Designing a nanobody against cytochrome B561

The starting design is a 125-residue nanobody that sets all three of its CDR loops against cytochrome B561 from Pseudomonadota, covering a patch of helices, loops and strands. The structures and binding outcomes described here all come from computation, and none has been measured.

Target sequence, possibly a single domain of the protein: MLNSTAQIETSNPSRLIRRLCKHWSHKFEVSFDDQQGRIAFGEAQCLLTAGTGSLTAQVQTEDEAQLTRMETVVADHLQRMSADETFNFVWQR

Starting nanobody: EVQLVESGGRLVRTGGSLRLSCAASGYTDSLPNMGWFRQAPGKEREVVAAIISVIDSTWYADSVKGRFTISRDNAKNTVYLQMNSLKPEDTAVYYCARVRYRFDGGVTPAPGAYWGQGTQVTVSS

In silico complex, binder last:
């Protein structure tokens, strides 16, 4: 099981969780509330955790090439869910 | 209006190969997750292959792994199923449809998925 985690600063982490999970809910099973989100990408998953002024995104898979693709896809979509914030993703493996 | 047109099914011999096509139209500006399903006489419809478009990942049922390959041509809005080493047990009507991935790793039809007429594949001894 491979993991990669990034934390970004945001004024509204719960809104990002809600918007991303709703965006993908027709393609993937999701579960979320104001503090946490989970998205099923087949055998992989994405976990979102709200903090004070921050959002932590974790991607998990058994395939290194898929892990790299998931990092890009999750970062790009989170950026699109914000109207006025620019995020800097630094993924830690 | 969503339209899915499956084609390419025909009679082939055991051990033969066949490529199915699914031409999709009417989807708005998303990259839907697509899959192939089949239904043999007297059996329930089952998923055989699927693709997760956003991460370019594929899924296969155990019964077809190593023999079937799903692929996609985004320019033509067409999904393909390459079927090799065909067996009589592969005889079925084949359908394409949107899919949804589940927490348990399974694949199901997406909510409100549209179903076309399908294409008949018959594998003779």
């Amino acid at each position: 099981m491979l993991n990669s985690t990034a934390q970004i600063e945001t004024s509204n982490p719960s809104r990002l969780i809600r918007r991303l999970c709703k965006h993908w809910s027709h393609k993937f099973e999701v579960s979320f509330d104001d503090q946490q989100g989970r998205i099923a990408f087949g055998e992989a998953q994405c976990l979102l955790t709200a903090g004070t002024g921050s959002l932590t995104a974790q991607v998990q898979t058994e395939d290194e090439a898929q892990l790299t693709r998931m990092e890009t896809v999750v970062a790009d979509h989170l950026q699109r869910m914000s109207a006025d914030e620019t995020f800097n993703f630094v993924w830690q493996r | 209006e969503v339209q899915l047109v499956e084609s390419g099914g025909r009679l082939v011999r055991t051990g033969g190969s066949l490529r199915l096509s699914c031409a999709a139209s009417g989807y708005t500006d998303s990259l839907p997750n697509m899959g192939w399903f089949r239904q043999a006489p007297g059996k329930e419809r089952e998923v055989v292959a699927a693709i997760i478009s956003v991460i370019d990942s594929t899924w296969y049922a155990d019964s077809v792994k190593g023999r079937f390959t799903i692929s996609r041509d985004n320019a033509k809005n067409t999904v393909y199923l390459q079927m090799n080493s065909l067996k009589p047990e592969d005889t079925a009507v084949y359908y394409c449809a949107r899919v949804r991935y589940r927490f348990d790793g399974g694949v199901t039809p997406a909510p409100g998925a549209y179903w076309g007429q399908g294409t008949q594949v018959t594998v003779s001894s």

Numbering runs sequentially along each chain, without an antibody scheme, and residues belong to the nanobody unless marked as the target's. In CDR1, Leu31 and Asn33 hydrogen-bond to target Lys27. In CDR2, Ile52, Val54 and Ile55 cover a hydrophobic patch formed by target Phe28, Phe41, Met70 and Val73. In CDR3, Tyr101 pairs its backbone with those of target Lys27 and Glu29, Arg102 forms a salt bridge with that glutamate, and Phe103 lies across the neighboring strands.

What does V54N do in CDR2? It is expected to reduce affinity, so the starting design remains the current lead. Valine rests against target Phe28 and Val73, whereas asparagine only grazes target Arg69 and Val73. A polar amide probably gains too little on this greasy surface to repay the loss of its water.

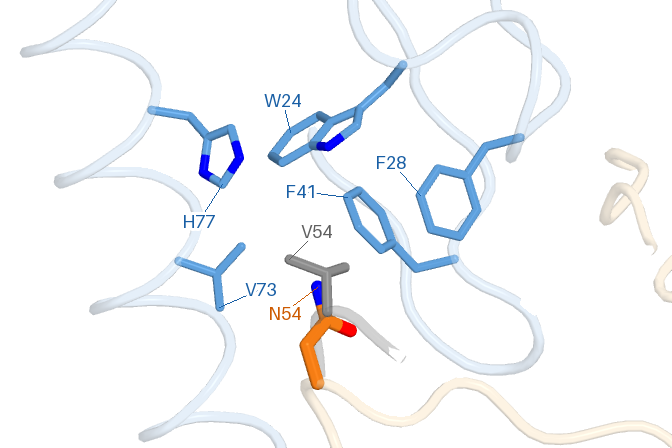
V54N is shown beside target Phe28, Phe41 and Val73, with the old side chain gray, the new one orange and target residues blue. Only one of the repeated predictions is pictured each time, with dashes for its possible hydrogen bonds; the discussion ignores those that don't recur across predictions.

How does the charge reversal D56K fare in CDR2? It is computed to be favorable and becomes the current lead. Aspartate hardly reaches target Arg69, while lysine lies against it. Contact between the long side chains may outweigh the repulsion of their like charges.

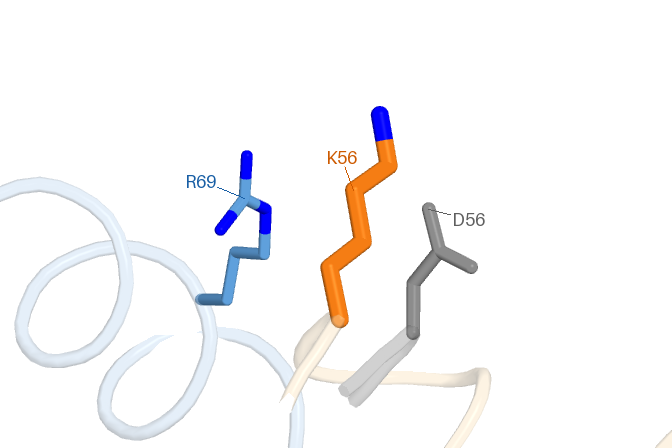
D56K is shown beside target Arg69.

What follows from D29Y/V54L? This design is less likely to bind, by the model, and is set aside. Asp29 in CDR1 forms a salt bridge with target Lys27, but tyrosine finds no lasting partner. Leu54 keeps the contact with target Val73 and adds target Trp24, so the lost bridge is the likelier cost, though neither substitution is tested alone.

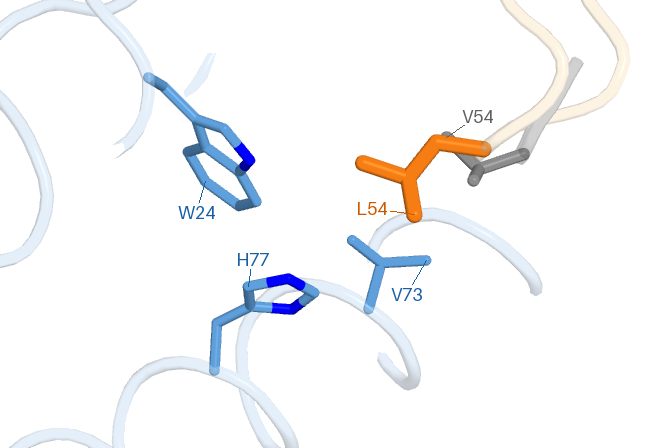
V54L is shown near target Trp24, Val73 and His77.

Does V54W/R102N help or hurt? It is expected to reduce affinity sharply, and the current lead stands. The model cannot place this nanobody reliably, so its new contacts are unknown. Tryptophan may be too bulky for valine's place beside target Val73, and asparagine cannot keep the salt bridge from Arg102 to target Glu29.

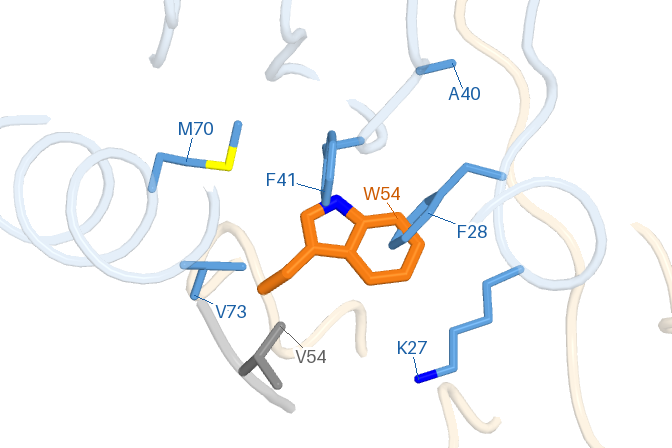
V54W is laid onto the earlier design's pose near target Phe28, Phe41, Met70 and Val73.

What is the effect of I52K/K56I/Y101F? The combination is computed to be very unfavorable and is dropped. No dependable binding mode emerges. Lysine brings a charge to where Ile52 meets target Phe28 and Phe41, a plausible penalty. However, the design also replaces Lys56 beside target Arg69 and removes the Tyr101 hydroxyl, so the cause is uncertain.

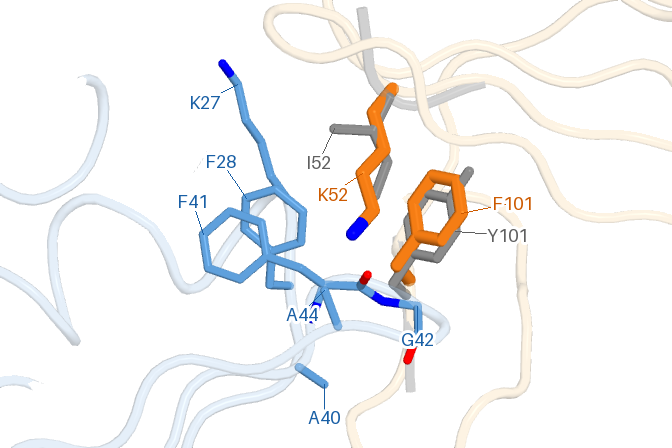
Y101F and I52K are laid onto the earlier design's pose near target Phe28, Phe41 and Gly42.

How does D29L/I55E/Y101R compare with the current lead? By the model it is far less likely to bind, and it is not kept. Its position on the target is unresolved. Leucine forfeits the Asp29 salt bridge, glutamate puts a charge where Ile55 meets target Phe41 and Met70, and arginine replaces a ring lying on target Phe28 and Gly42. Any of these could contribute.

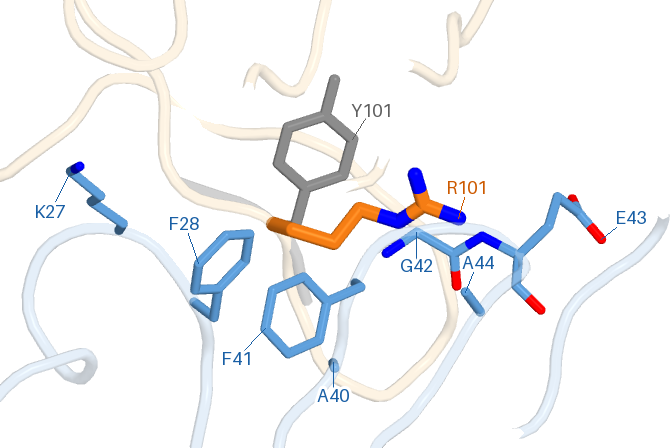
Y101R is laid onto the earlier design's pose near target Lys27, Phe28 and Gly42.

What happens with N33F alone in CDR1? A large drop in affinity is expected, so Asn33 stays. Asparagine hydrogen-bonds to the backbone of target Lys27 and touches target Phe28, while the variant has no convincing docked arrangement. A phenyl ring cannot supply that bond and probably crowds the site.

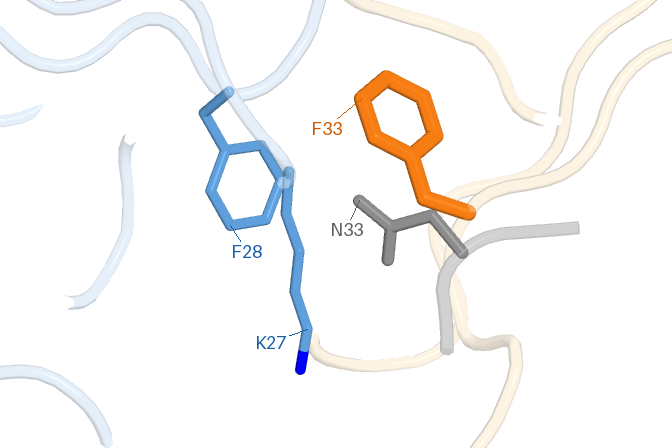
N33F is shown beside target Lys27 and Phe28.

What comes of L31F/I52N/D104G, with a substitution in each loop? It is expected to enhance affinity and becomes the current lead. Phe31 keeps leucine's backbone hydrogen bond to target Lys27. Asn52 trades isoleucine's hydrophobic contacts for a hydrogen bond to the backbone of target Phe41, while Val54 settles against target Phe28 and Phe41 and Ser53 bonds to target Lys27. Position 104 has no stable contact before or after, and Ile55 and Arg100 lose some packing. A better seated CDR2 may explain the gain, but no single substitution can take the credit.

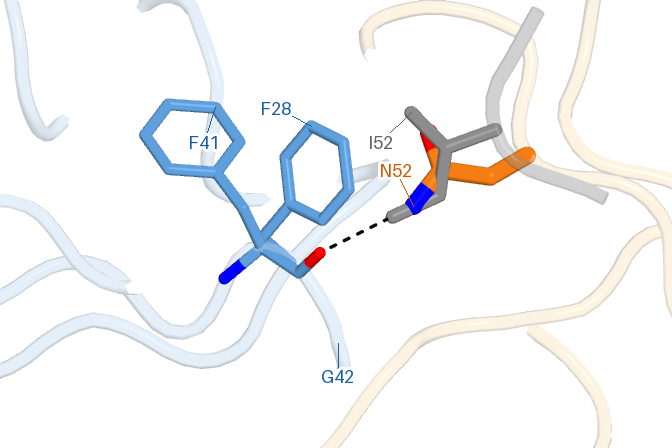
I52N is shown near target Phe28, Phe41 and Gly42.

How does the model judge P32G/V54I? Predicted affinity is essentially unchanged, and the pair is not carried forward. Glycine, like proline, only brushes target Lys27. Ile54 keeps valine's aromatic partners and reaches target Met70, but Ser53 loses its hydrogen bond, so gains and losses may cancel.

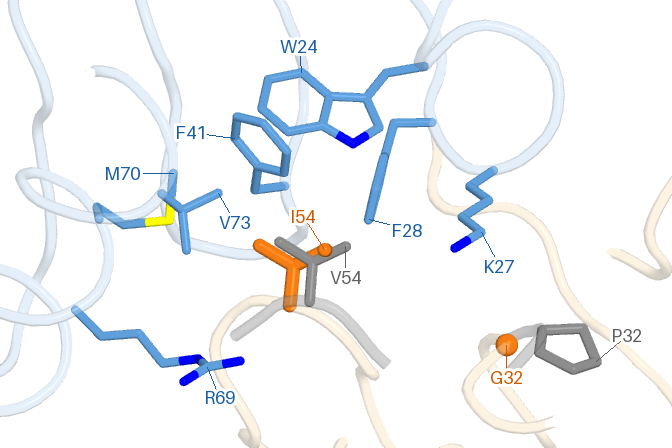
V54I and P32G are shown with target Lys27, Phe28, Phe41 and Met70.

What about P32D/S53G? This design is more likely to bind, by the model, and takes over as the current lead. Asp32 forms a salt bridge with target Lys27, which proline scarcely reaches, while Gly53 gives up serine's hydrogen bond to that lysine. Phe31 now nestles against target Trp24, Lys27 and Val73. Together the substitutions seem to give the lysine a better partner and let the ring settle in.

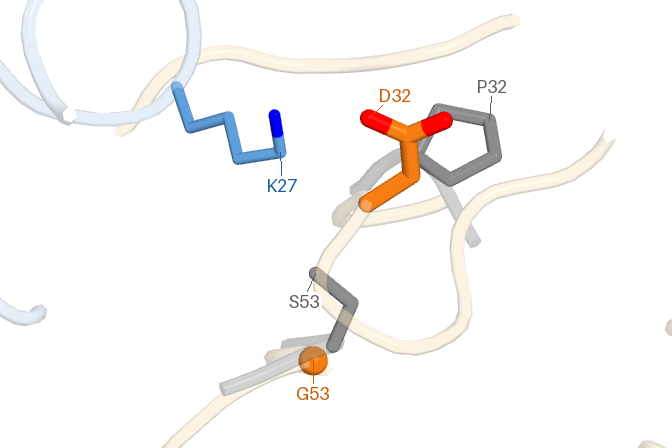
P32D and S53G are shown beside target Lys27.

Where does V54I/Y101M/A110T leave the design? It is computed to be strongly unfavorable and is discarded. No trustworthy complex is predicted. In the current lead, Val54 fills the hydrophobic patch, Tyr101 covers target Phe28 and Gly42, and Ala110 only skims target His26. Since V54I is tolerated alongside P32G, suspicion falls on the lost tyrosine ring, without clearing the other substitutions.

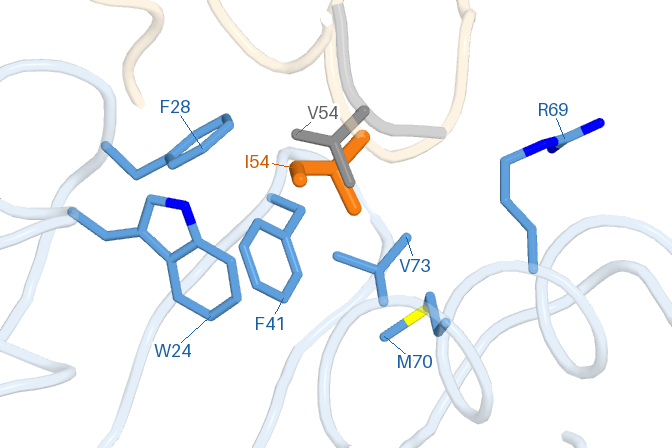
V54I is shown among target Trp24, Phe28, Phe41 and Val73.

What does R102G do in CDR3? It is computed to be about neutral, and the current lead keeps Arg102. Glycine loses both the packing and the salt bridge with target Glu29, so these apparently add little net benefit. In hindsight, this points toward tryptophan as the main problem in V54W/R102N.

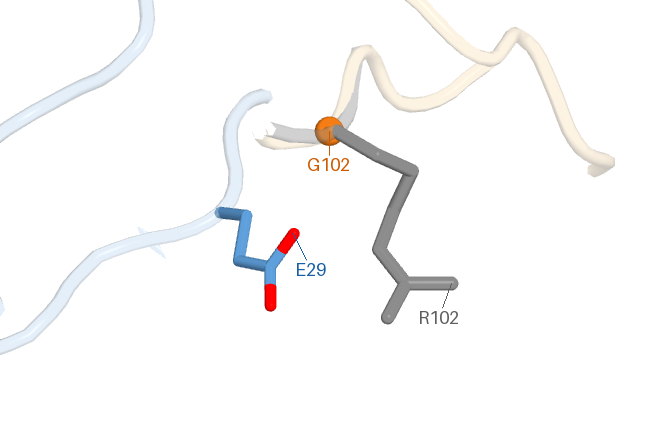
R102G is shown beside target Glu29.

How does N52E/K56E/Y101M turn out? Affinity is expected to fall steeply, so none of it is kept. Glu52 still touches target Phe28 but loses the hydrogen bond to target Phe41, Glu56 leaves target Arg69, and Phe31 loses its packing. Met101 preserves tyrosine's backbone bonds and neighbors, so the contact changes implicate the glutamates more directly, though methionine may share the cost.

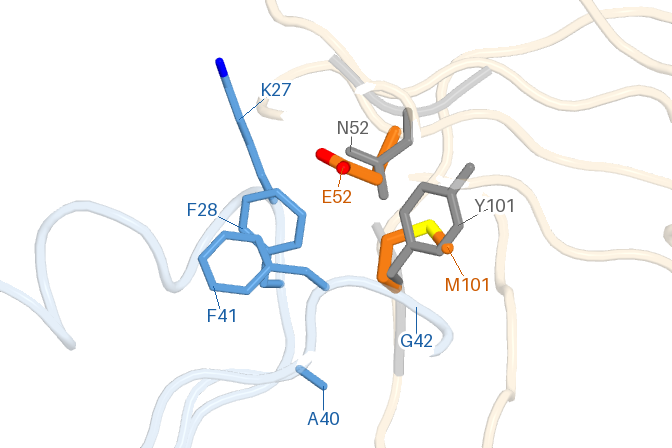
Y101M and N52E are shown near target Phe28, Phe41 and Gly42.

What is the result of D32R/Y101A? The model finds binding much less likely, and the current lead holds. The variant cannot be positioned with any certainty. Arginine replaces a salt-bridge partner of target Lys27 with a like charge, and alanine removes the ring covering target Phe28 and Gly42. Both are plausible causes.

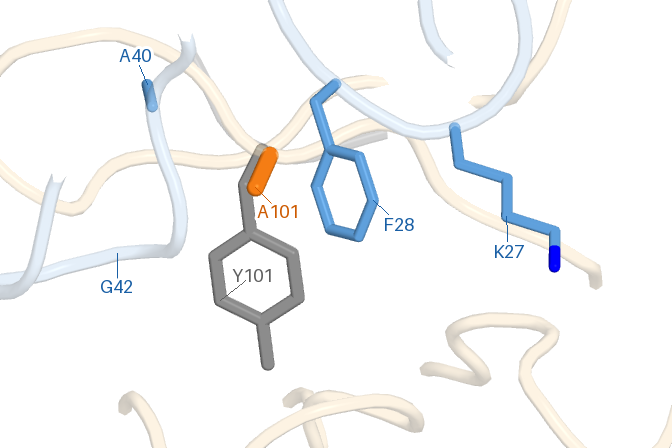
Y101A is shown near target Lys27, Phe28 and Gly42.

Which way does D29E/Y101F move the prediction? It is computed to be unfavorable and is left behind. Glu29 keeps the charge but loses the salt bridge to target Lys27, perhaps because it is too long, and Phe31 loses its packing. Phe101 reproduces tyrosine's contacts, which therefore reveal no role for the hydroxyl.

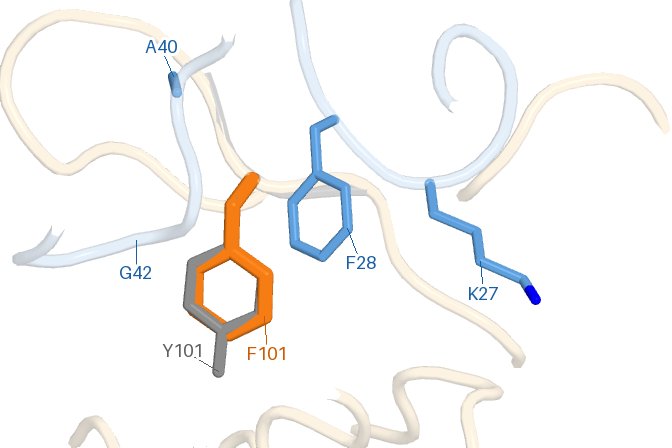
Y101F is shown near target Lys27, Phe28 and Gly42.

How does V54I/K56D fare? It is expected to reduce affinity and is not adopted. Asp56 stays against target Arg69 and even forms a salt bridge with it. However, Ile54 retains only target Phe28 among valine's partners, Asp29 loses its bridge, and Phe31 loses part of its packing. The new charge pair apparently cannot offset a poorer fit elsewhere, consistent with the earlier preference for Lys56.

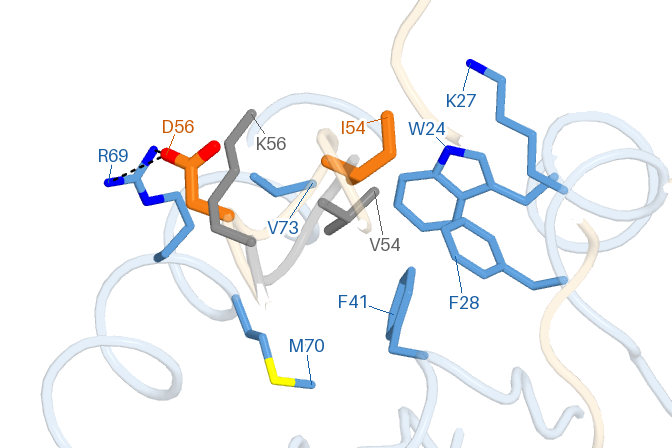
V54I and K56D are shown with target Trp24, Phe28, Phe41, Arg69 and Val73.

The best design overall carries L31F/P32D/I52N/S53G/D56K/D104G. It is predicted to bind far better than the start, with a confidently modelled interface.

Final nanobody: EVQLVESGGRLVRTGGSLRLSCAASGYTDSFDNMGWFRQAPGKEREVVAAINGVIKSTWYADSVKGRFTISRDNAKNTVYLQMNSLKPEDTAVYYCARVRYRFGGGVTPAPGAYWGQGTQVTVSS

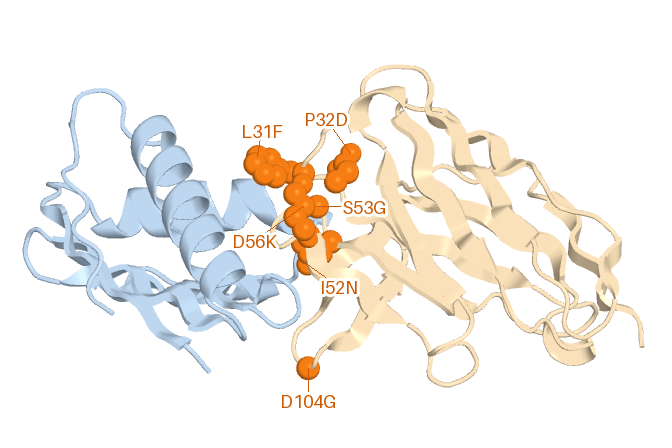
The whole final complex is shown with the target pale blue, the nanobody pale orange and the side chains that differ from the start as orange spheres.

The predictions favor a binder built around target Lys27 and Phe28. Short acidic side chains at positions 29 and 32 pair with the lysine, and the small amide of Asn33 bonds to its backbone. Phe31 and a compact Val54 cover the hydrophobic surface around target Trp24 and Val73, with Ile55 beside target Met70. At the rim, the favored arrangement has a neutral Asn52 bonding to the target backbone, glycine at 53, and Lys56 alongside target Arg69. In CDR3, Arg100, Tyr101 and Phe103 follow the target from Ser25 to Ser31, while the Arg102 side chain appears dispensable. Tyrosine is the safest choice at 101, since every design replacing it fares worse, although it is never changed alone.

The predictions argue against bulk at 33, polar or very large residues at 54 and, less certainly, charges at 52 or 55 and loss of either aspartate beside target Lys27. They favor a salt bridge most clearly when the packing around it is preserved.